Tuning a minibinder against a DUF2383 protein

The target is a DUF2383 domain-containing protein from Massilicoli timonensis.

Target sequence: MDKKMKDELEKLLKGTHMGIFTFDDLLEKADCKELRDLMREAIALFHRHEEHLIRYLHDLGEETPNEKGMDERFADLMTMVKHLVVNNDREIADEALKAIDMGKKALHDFKERYQVPMALQKLLQVMGDDYETIYHRLHRIVLTNE

Starting minibinder, 68 residues: RRRRRRRRRRRRRRRRRIKKIIEPIRFLLRWLRRRRPGSGDGNDDKINFMINTLTSLLRILQRILRRI

The predicted pose of the binder on its target:
């Protein structure tokens, strides 16, 4: 595997960590049952993605950090501060949509730049499919909130 | 009255959320300040930026907390 591809894969893993943190913080503020349930489902899916990415990197002989680095902790804090002005379910869904869109773009960019081994291609396809499902359901909630 | 109860509950939630941010800020500041200067080129500038940002943010959040 190309070292550049490996580095980008580790960035996808960090992005998954960020997604989990973002959804966890937003879920704490969400009121609507439909939104809360969807966000819990998304968090569960993101944890599965994280597990598979870690396992894939481990099978390549890579060790992934057990603890967040300084940059990740700083980013998490800035996310929490940004979310202080997020006050209602529509705003929460909008922020969740932005986070998913970032994940979809990251996957798209990764697939366009690299010839992906079959095992990794299957993992990225599952991640992408899960992102699309979550995106569609979130977008429906936004459209039905007046 | 329902309006007053709703306002008190929102204020309590805002205080909790701000407190949840303050503690990790303090922790990260301690961590950043214990790192040695010059451990890597460019890292000192990034670390100084983080320290300055977190210090300013901490002061702002603490002031908000005192007012609510």
């Amino acid at each position: 595997m190309d070292k550049k591809m490996k580095d980008e894969l580790e960035k996808l893993l960090k992005g998954t960590h960020m997604g989990i943190f973002t959804f966890d913080d937003l879920l704490e503020k969400a009121d609507c049952k439909e939104l809360r349930d969807l966000m819990r489902e998304a968090i569960a899916l993101f944890h599965r993605h994280e597990e598979h990415l870690i396992r894939y990197l481990h099978d390549l002989g890579e060790e992934t950090p057990n603890e967040k680095g300084m940059d990740e902790r700083f980013a998490d804090l800035m996310t929490m501060v940004k979310h202080l002005v997020v006050n209602n379910d529509r705003e929460i869904a909008d922020e969740a949509l932005k986070a998913i869109d970032m994940g979809k773009k990251a996957l798209h960019d990764f697939k366009e730049r690299y010839q992906v081994p079959m095992a990794l291609q299957k993992l990225l396809q599952v991640m992408g499919d899960d992102y699309e499902t979550i995106y569609h359901r979130l977008h429906r909630i936004v459209l039905t909130n007046e | 009255r329902r309006r007053r109860r709703r306002r008190r509950r929102r204020r309590r939630r805002r205080r909790r959320r701000i407190k949840k941010i303050i503690e990790p800020i303090r922790f990260l500041l301690r961590w950043l300040r214990r790192r040695r200067p010059g451990s890597g080129d460019g890292n000192d500038d990034k670390i100084n930026f983080m320290i300055n940002t977190l210090t300013s943010l901490l002061r702002i959040l603490q002031r908000i907390l005192r007012r609510i």

Every structure and binding outcome here is a computed prediction, not a measurement.

Does binding get worse or better with the binder swap L28→M? Most likely neither, according to the prediction. L28, on the binder's first helix, lies against the target's R73, F74 and L77. Methionine keeps those neighbors and also reaches target M70. This flexible, greasy side chain seems to stand in for the leucine well enough, but the extra reach brings no advantage, so the starting design stays.

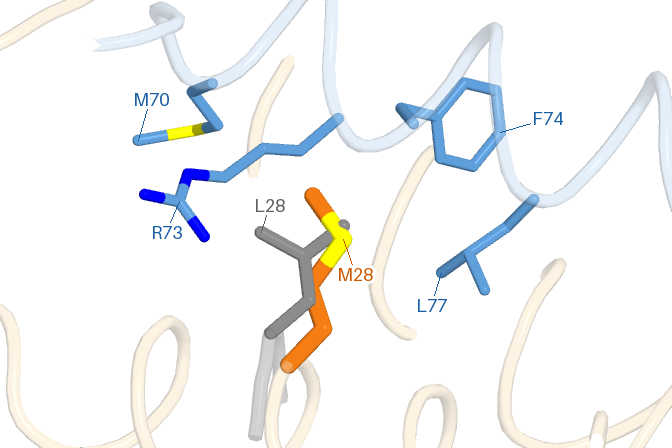
L28→M, with the old side chain in gray, the new one in orange, and target residues M70, R73, F74 and L77 in blue. The close-ups each come from a single predicted structure, whose polar contacts are dashed; the text follows the consensus of the predictions, so the two can differ.

How does binding shift, if at all, with I21→Q? Predicted binding shifts sharply downward. I21, also on the first helix, sits in a hydrophobic patch formed by the target's M80, V81 and L84. With glutamine there, the binder can no longer be placed reliably on the target. A polar amide is probably costly to bury among side chains that offer it no good hydrogen bonds. Isoleucine stays.

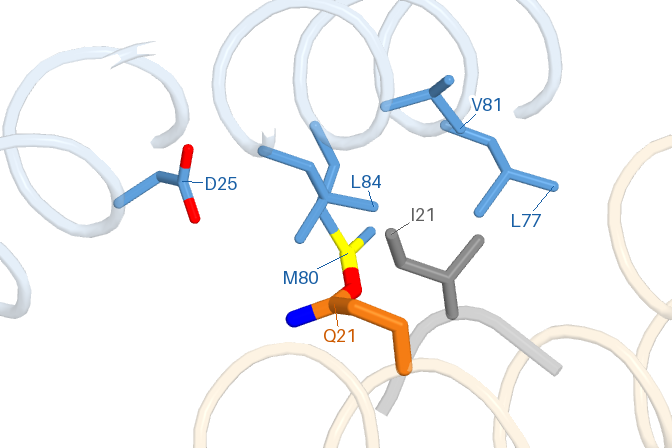
I21→Q, shown with target residues D25, L77, M80, V81 and L84.

Is the F49→R mutant worth pursuing? Not for binding, which is predicted to be about the same. F49, on the binder's second helix, rests against target F74, while arginine finds no lasting partner. That aromatic contact appears dispensable, perhaps because several other binder residues also cover F74. The swap is not kept.

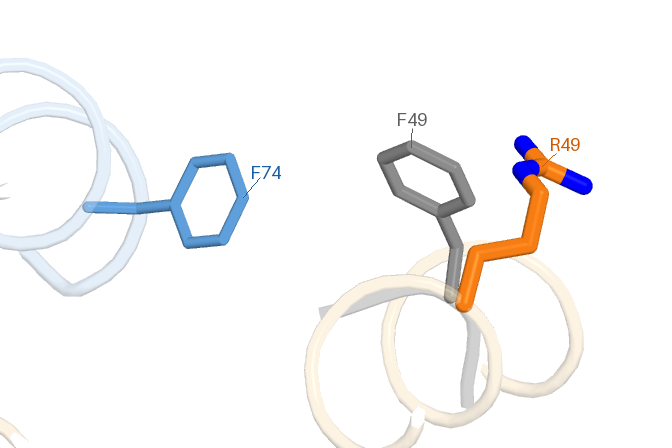
F49→R, shown with target residue F74.

Does R17→Y compromise recognition of the target? No, recognition is predicted to improve. On the first helix, R17 forms a salt bridge with target E28, but it also presses against the like-charged target K29. Tyrosine lies along the target's D25, K29, M80, H83 and L84, and hydrogen bonds to D25 and the backbone of M80. Elsewhere, binder R13 gains a salt bridge with target D31, and binder I47 eases away from target M70.

The likely benefit is that a neutral ring removes the charge repulsion while satisfying both the polar and the greasy parts of this site. This mutant becomes the best design so far.

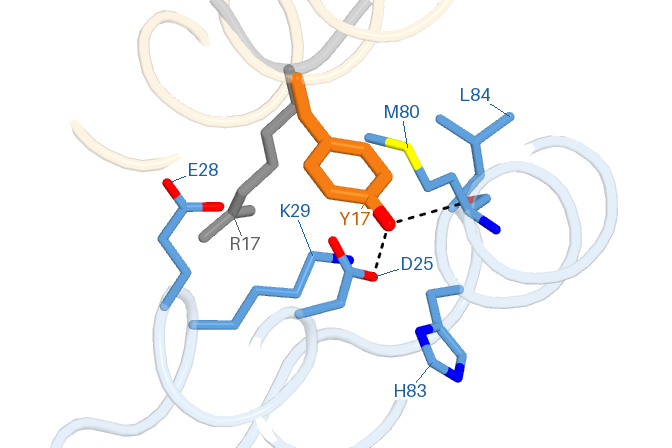
R17→Y, shown with target residues D25, E28, K29, M80, H83 and L84.

With Y17 in place, is binding stronger or weaker after T53→G? Weaker, the prediction says. T53 on the second helix touches the target's F74 and M78, and glycine has no side chain to do so. The first helix shifts too: binder F27 picks up target M70 and R73, while binder P24, L28 and L32 lose target L77, R73 and M70, respectively. Lost packing and a floppier helix may both contribute. Threonine stays.

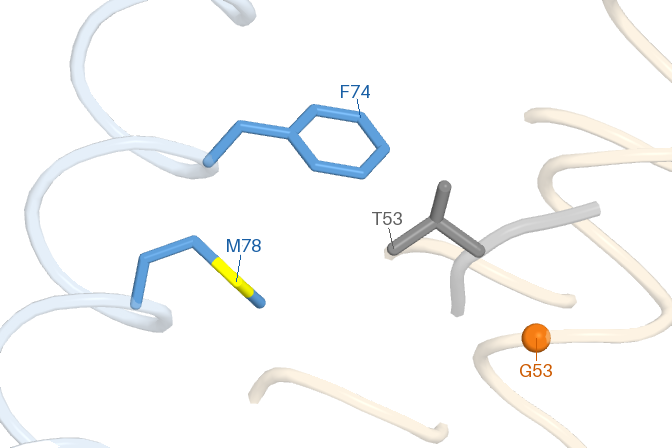
T53→G, shown with target residues F74 and M78.

Which way, if any, does T53→Y move binding? It moves predicted binding a long way down. Tyrosine holds on to target M78 but loses F74. Binder L28 gains target M70, yet binder P24 and L32 lose their contacts, and the salt bridge from binder K46 to target D71 breaks. Taken with the glycine mutant, this suggests a space that suits a small side chain and cannot fit a large ring. The swap is dropped.

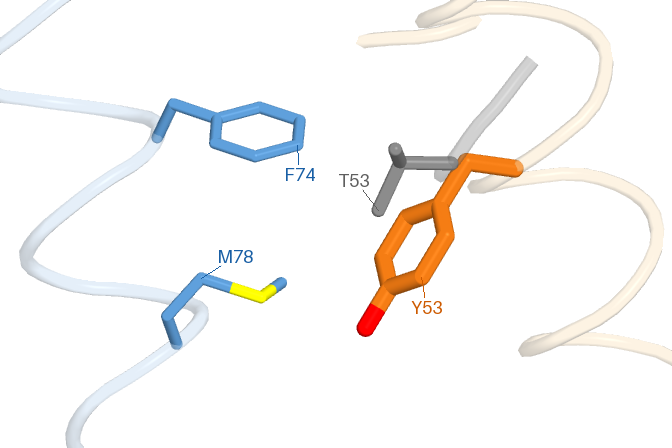
T53→Y, shown with target residues F74 and M78.

Is there anything to gain from I47→V? Not in predicted binding, which is essentially unchanged. In the best design so far, this second-helix isoleucine only grazes target M70, and valine does the same. Trimming a carbon from such a marginal contact seems to matter little, and I47 remains.

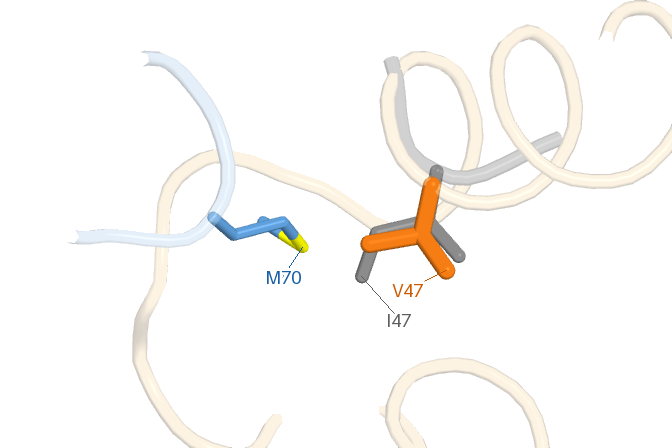
I47→V, shown with target residue M70.

Does the double swap W31→D/R35→A hurt recognition? No, modelled recognition improves. Both positions lie late in the first helix, where W31 by now has no stable hold on the target and R35 only brushes target M70. The new aspartate forms a salt bridge with target R73, and the alanine settles against M70. Binder L28 also reaches M70 and binder R14 hydrogen bonds to target N87, although binder K46 loses its salt bridge with target D71.

Better charge matching and closer packing are both plausible reasons, but the swaps arrive together, so neither can claim the credit. Both join Y17 in the best design so far.

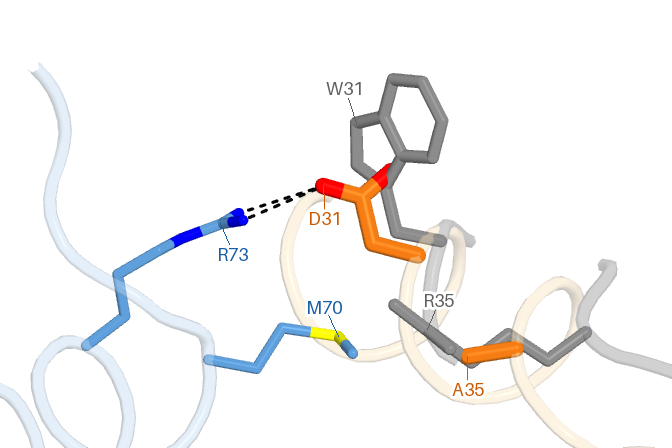
W31→D/R35→A, shown with target residues M70 and R73.

Does binding get worse or better with F27→L/L61→V? Worse, going by the prediction. F27 on the first helix skims target R73, as does its replacement. L61 on the second helix skims target L84, and valine falls out of reach. Binder R13 and K20 gain contacts with target K29 and E28, but binder R14, I21 and P24 lose theirs with target N87, V81 and L77. The cost may come from this wider shift, and it cannot be assigned to either swap. Neither is kept.

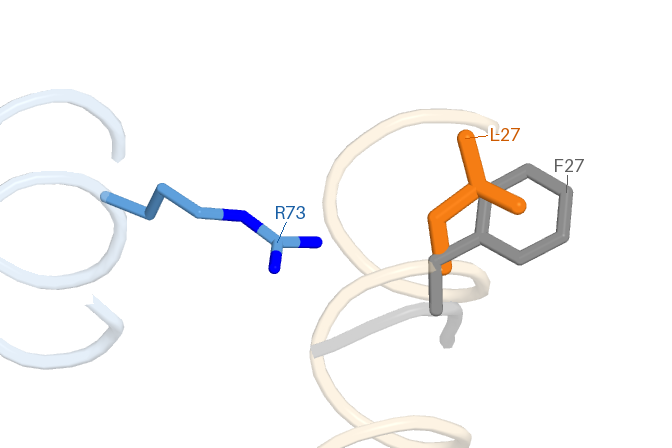
F27→L, shown with target residue R73.

Does binding shift with R14→V? In the prediction, it doesn't shift appreciably. R14 on the first helix gives up its hydrogen bond to target N87, and valine makes no lasting contact in return. A bond at the rim of an interface competes with water, which may be why this one is worth so little. The design keeps R14.

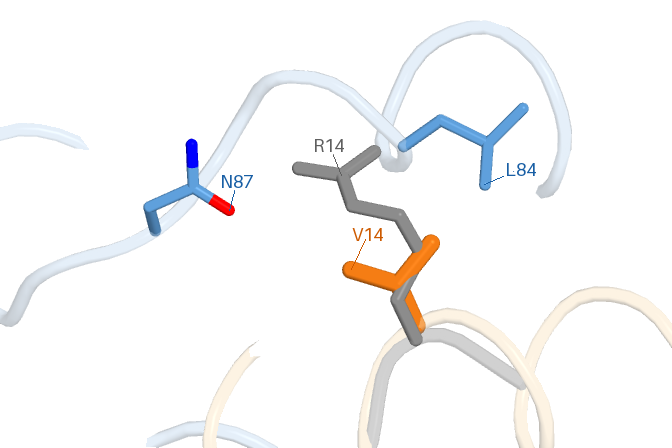
R14→V, shown with target residues L84 and N87.

Is L57→Q worth taking forward? Not for binding, where the computed result is about the same. L57 on the second helix meets the target's M78 and V81. Glutamine retains only M78, and the bond from binder R14 to target N87 also disappears. The residue that is so damaging at binder position 21 is tolerated here, perhaps because its amide can stay closer to water. Leucine stays.

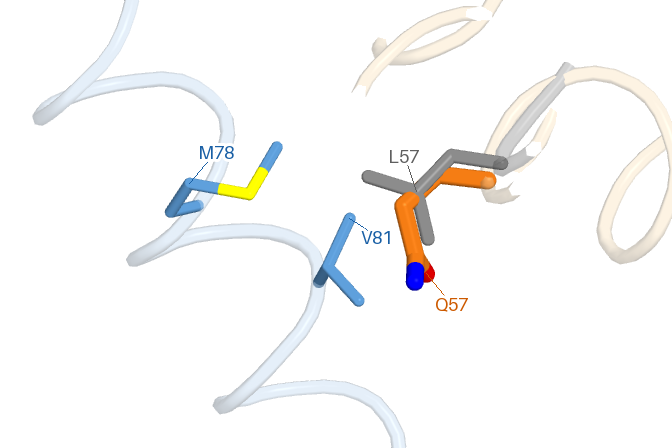
L57→Q, shown with target residues M78 and V81.

Does I21→W/L28→M compromise recognition? Yes, predicted recognition suffers badly. Tryptophan keeps target M80 but trades V81 and L84 for the target's F21 and L77, while methionine keeps the same partners as L28. The second helix gains contacts with target D71 and L77, but binder Y17, P24 and A35 lose target H83, L77 and M70.

Since L28→M alone makes little difference in the starting design, tryptophan is the likelier cause. Its broad ring probably cannot fit where isoleucine does. Both swaps are discarded.

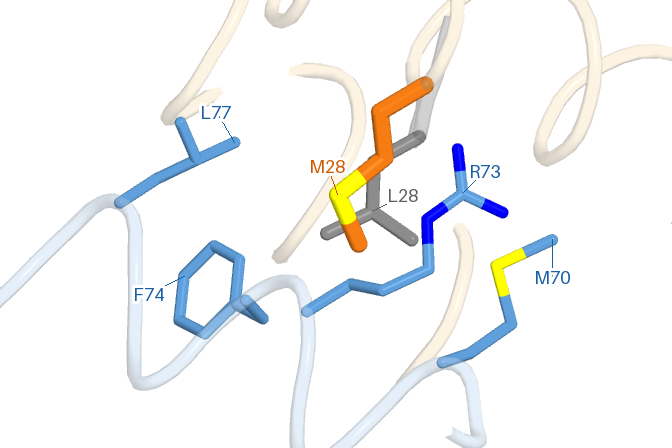
L28→M, shown with target residues M70, R73, F74 and L77.

Is the K20→M mutant a better or a worse binder? Far worse, as modelled. K20 on the first helix lays its hydrocarbon stem against target M80 and forms a salt bridge with target E28. Methionine preserves the M80 contact but has no charge to offer E28. With no other contacts changing, the missing salt bridge is the likely explanation. Lysine stays.

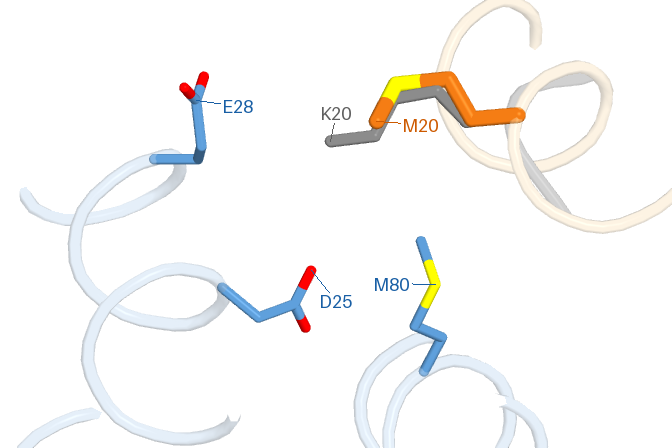
K20→M, shown with target residues D25, E28 and M80.

What happens to binding with M50→Y? It is predicted to stay about where it is. M50 on the second helix leans on target F74. Tyrosine does too, and it also touches and hydrogen bonds to target D71, with which binder K46 regains its salt bridge. Meanwhile, binder R14 loses target N87 and binder L57 loses target M78. The gains and losses may simply cancel, and M50 is retained.

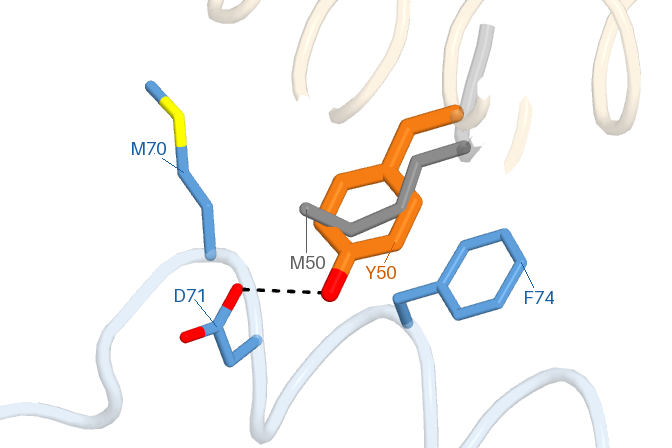
M50→Y, shown with target residues M70, D71 and F74.

Is the binder mutant R14→Y/D31→G worth pursuing? No, it is predicted to bind worse. Tyrosine trades the hydrogen bond to target N87 for contact with target L84, while glycine gives up the salt bridge with target R73 and only brushes target M70. Because binder position 14 tolerates valine, the lost salt bridge or a helix loosened by glycine is the likelier cause, though neither swap is tested alone. Neither is kept.

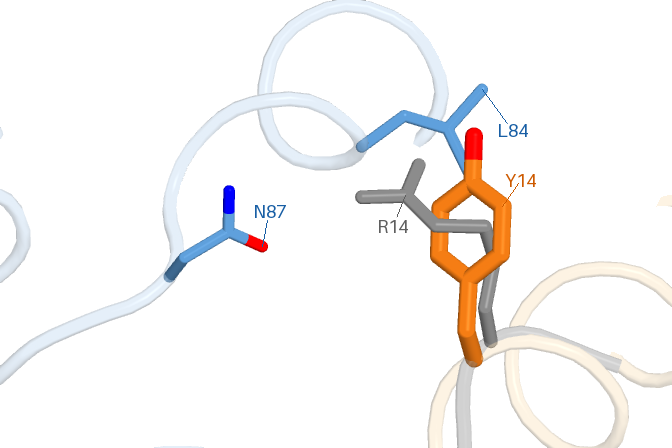
R14→Y, shown with target residues L84 and N87.

Does P24→M weaken recognition of the target? No, predicted recognition improves. Binder P24 touches target L77, whereas methionine spans both L77 and M80. Proline also lacks the backbone hydrogen that a helix uses for bonding, so the swap may steady the first helix as well as cover more greasy surface. The gain comes despite binder R14 losing target N87 and binder L57 losing target M78. M24 is carried into the best design so far.

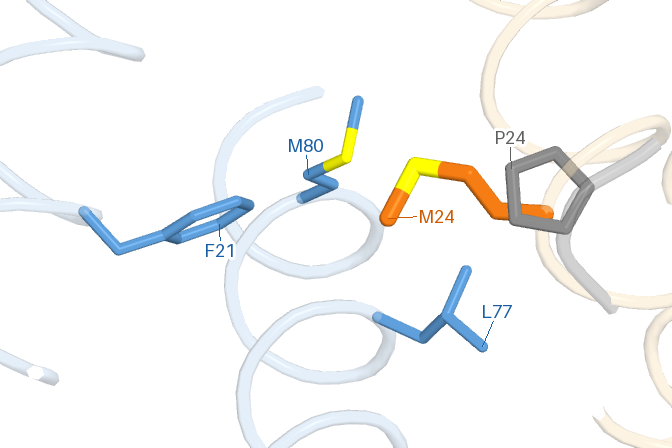
P24→M, shown with target residues F21, L77 and M80.

With M24 in place, does binding get stronger or weaker after K20→R? Most likely neither, the prediction says. Arginine reproduces both the salt bridge with target E28 and the contact with target M80. Set beside the K20→M mutant, this suggests that the position needs a positive charge on a long side chain, and either lysine or arginine supplies it. K20 stays.

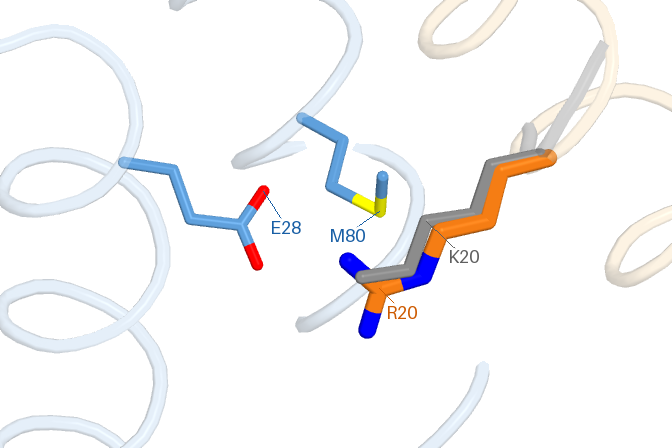
K20→R, shown with target residues E28 and M80.

How does binding shift, if at all, with L54→S? Computed binding holds about steady. L54 on the second helix sits against target F74, while serine makes only glancing contact with F74 and L77. Binder M24 gains target D76 and binder L57 regains target M78, as binder R14 and L28 lose target L84 and L77. Neighbors may be compensating for the smaller side chain. The swap is not adopted.

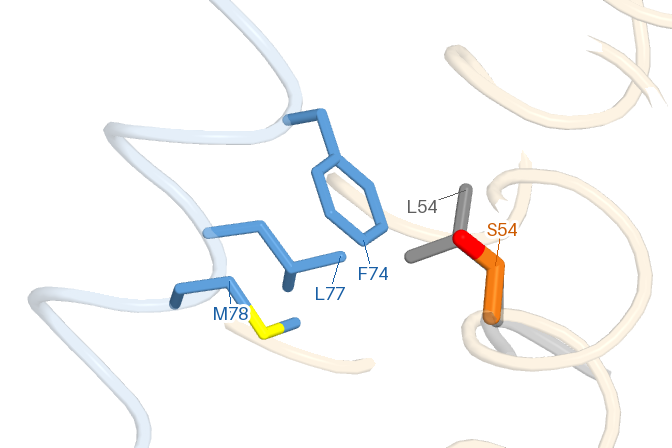
L54→S, shown with target residues F74, L77 and M78.

Is R14→L worth pursuing? Not for binding, which is predicted to be essentially unchanged. Binder R14 now hydrogen bonds to the backbone of target L84, a residue that the new leucine merely grazes. As with valine, losing the arginine's bond appears to cost little, and the best design so far stands.

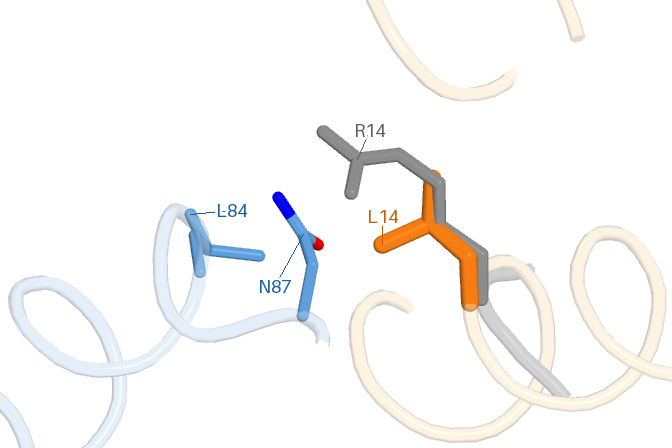
R14→L, shown with target residues L84 and N87.

The best design overall carries R17→Y/P24→M/W31→D/R35→A. It is predicted to bind far better than the starting design, and its interface is modelled with confidence.

Final sequence: RRRRRRRRRRRRRRRRYIKKIIEMIRFLLRDLRRARPGSGDGNDDKINFMINTLTSLLRILQRILRRI

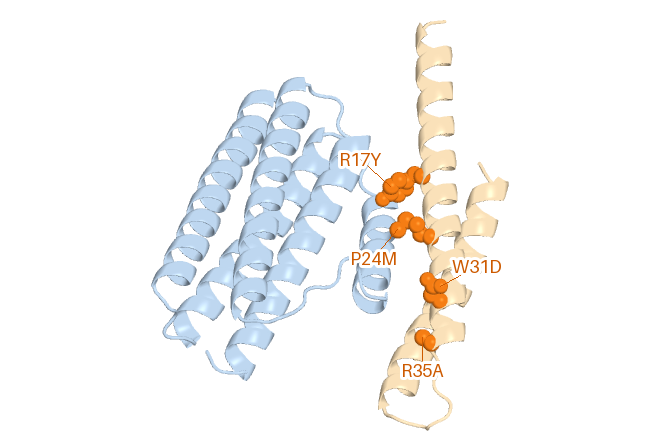
The final complex, with the target in pale blue, the binder in pale orange and the side chains that differ from the start as orange spheres.

The predictions favor a binder whose first helix covers the target's largely hydrophobic stretch from M70 to L84, with polar partners alongside. Binder position 21 wants a compact hydrophobe such as isoleucine, position 24 prefers methionine to proline, and position 28 accepts leucine or methionine. Tyrosine at 17 combines packing with hydrogen bonds to target D25 and the M80 backbone, and lysine or arginine at 20 pairs with target E28. Aspartate at 31 and alanine at 35 are favored as a pair, facing target R73 and M70.

On the second helix, the predictions favor a small side chain such as threonine at 53, against target F74. Binder positions 47, 49, 50, 54 and 57 tolerate the single swaps tried, as does position 14 on the first helix. The changes to avoid are a polar or probably a very bulky residue at 21, loss of the positive charge at 20, glycine or a large ring at 53, and the pairs F27→L/L61→V and R14→Y/D31→G.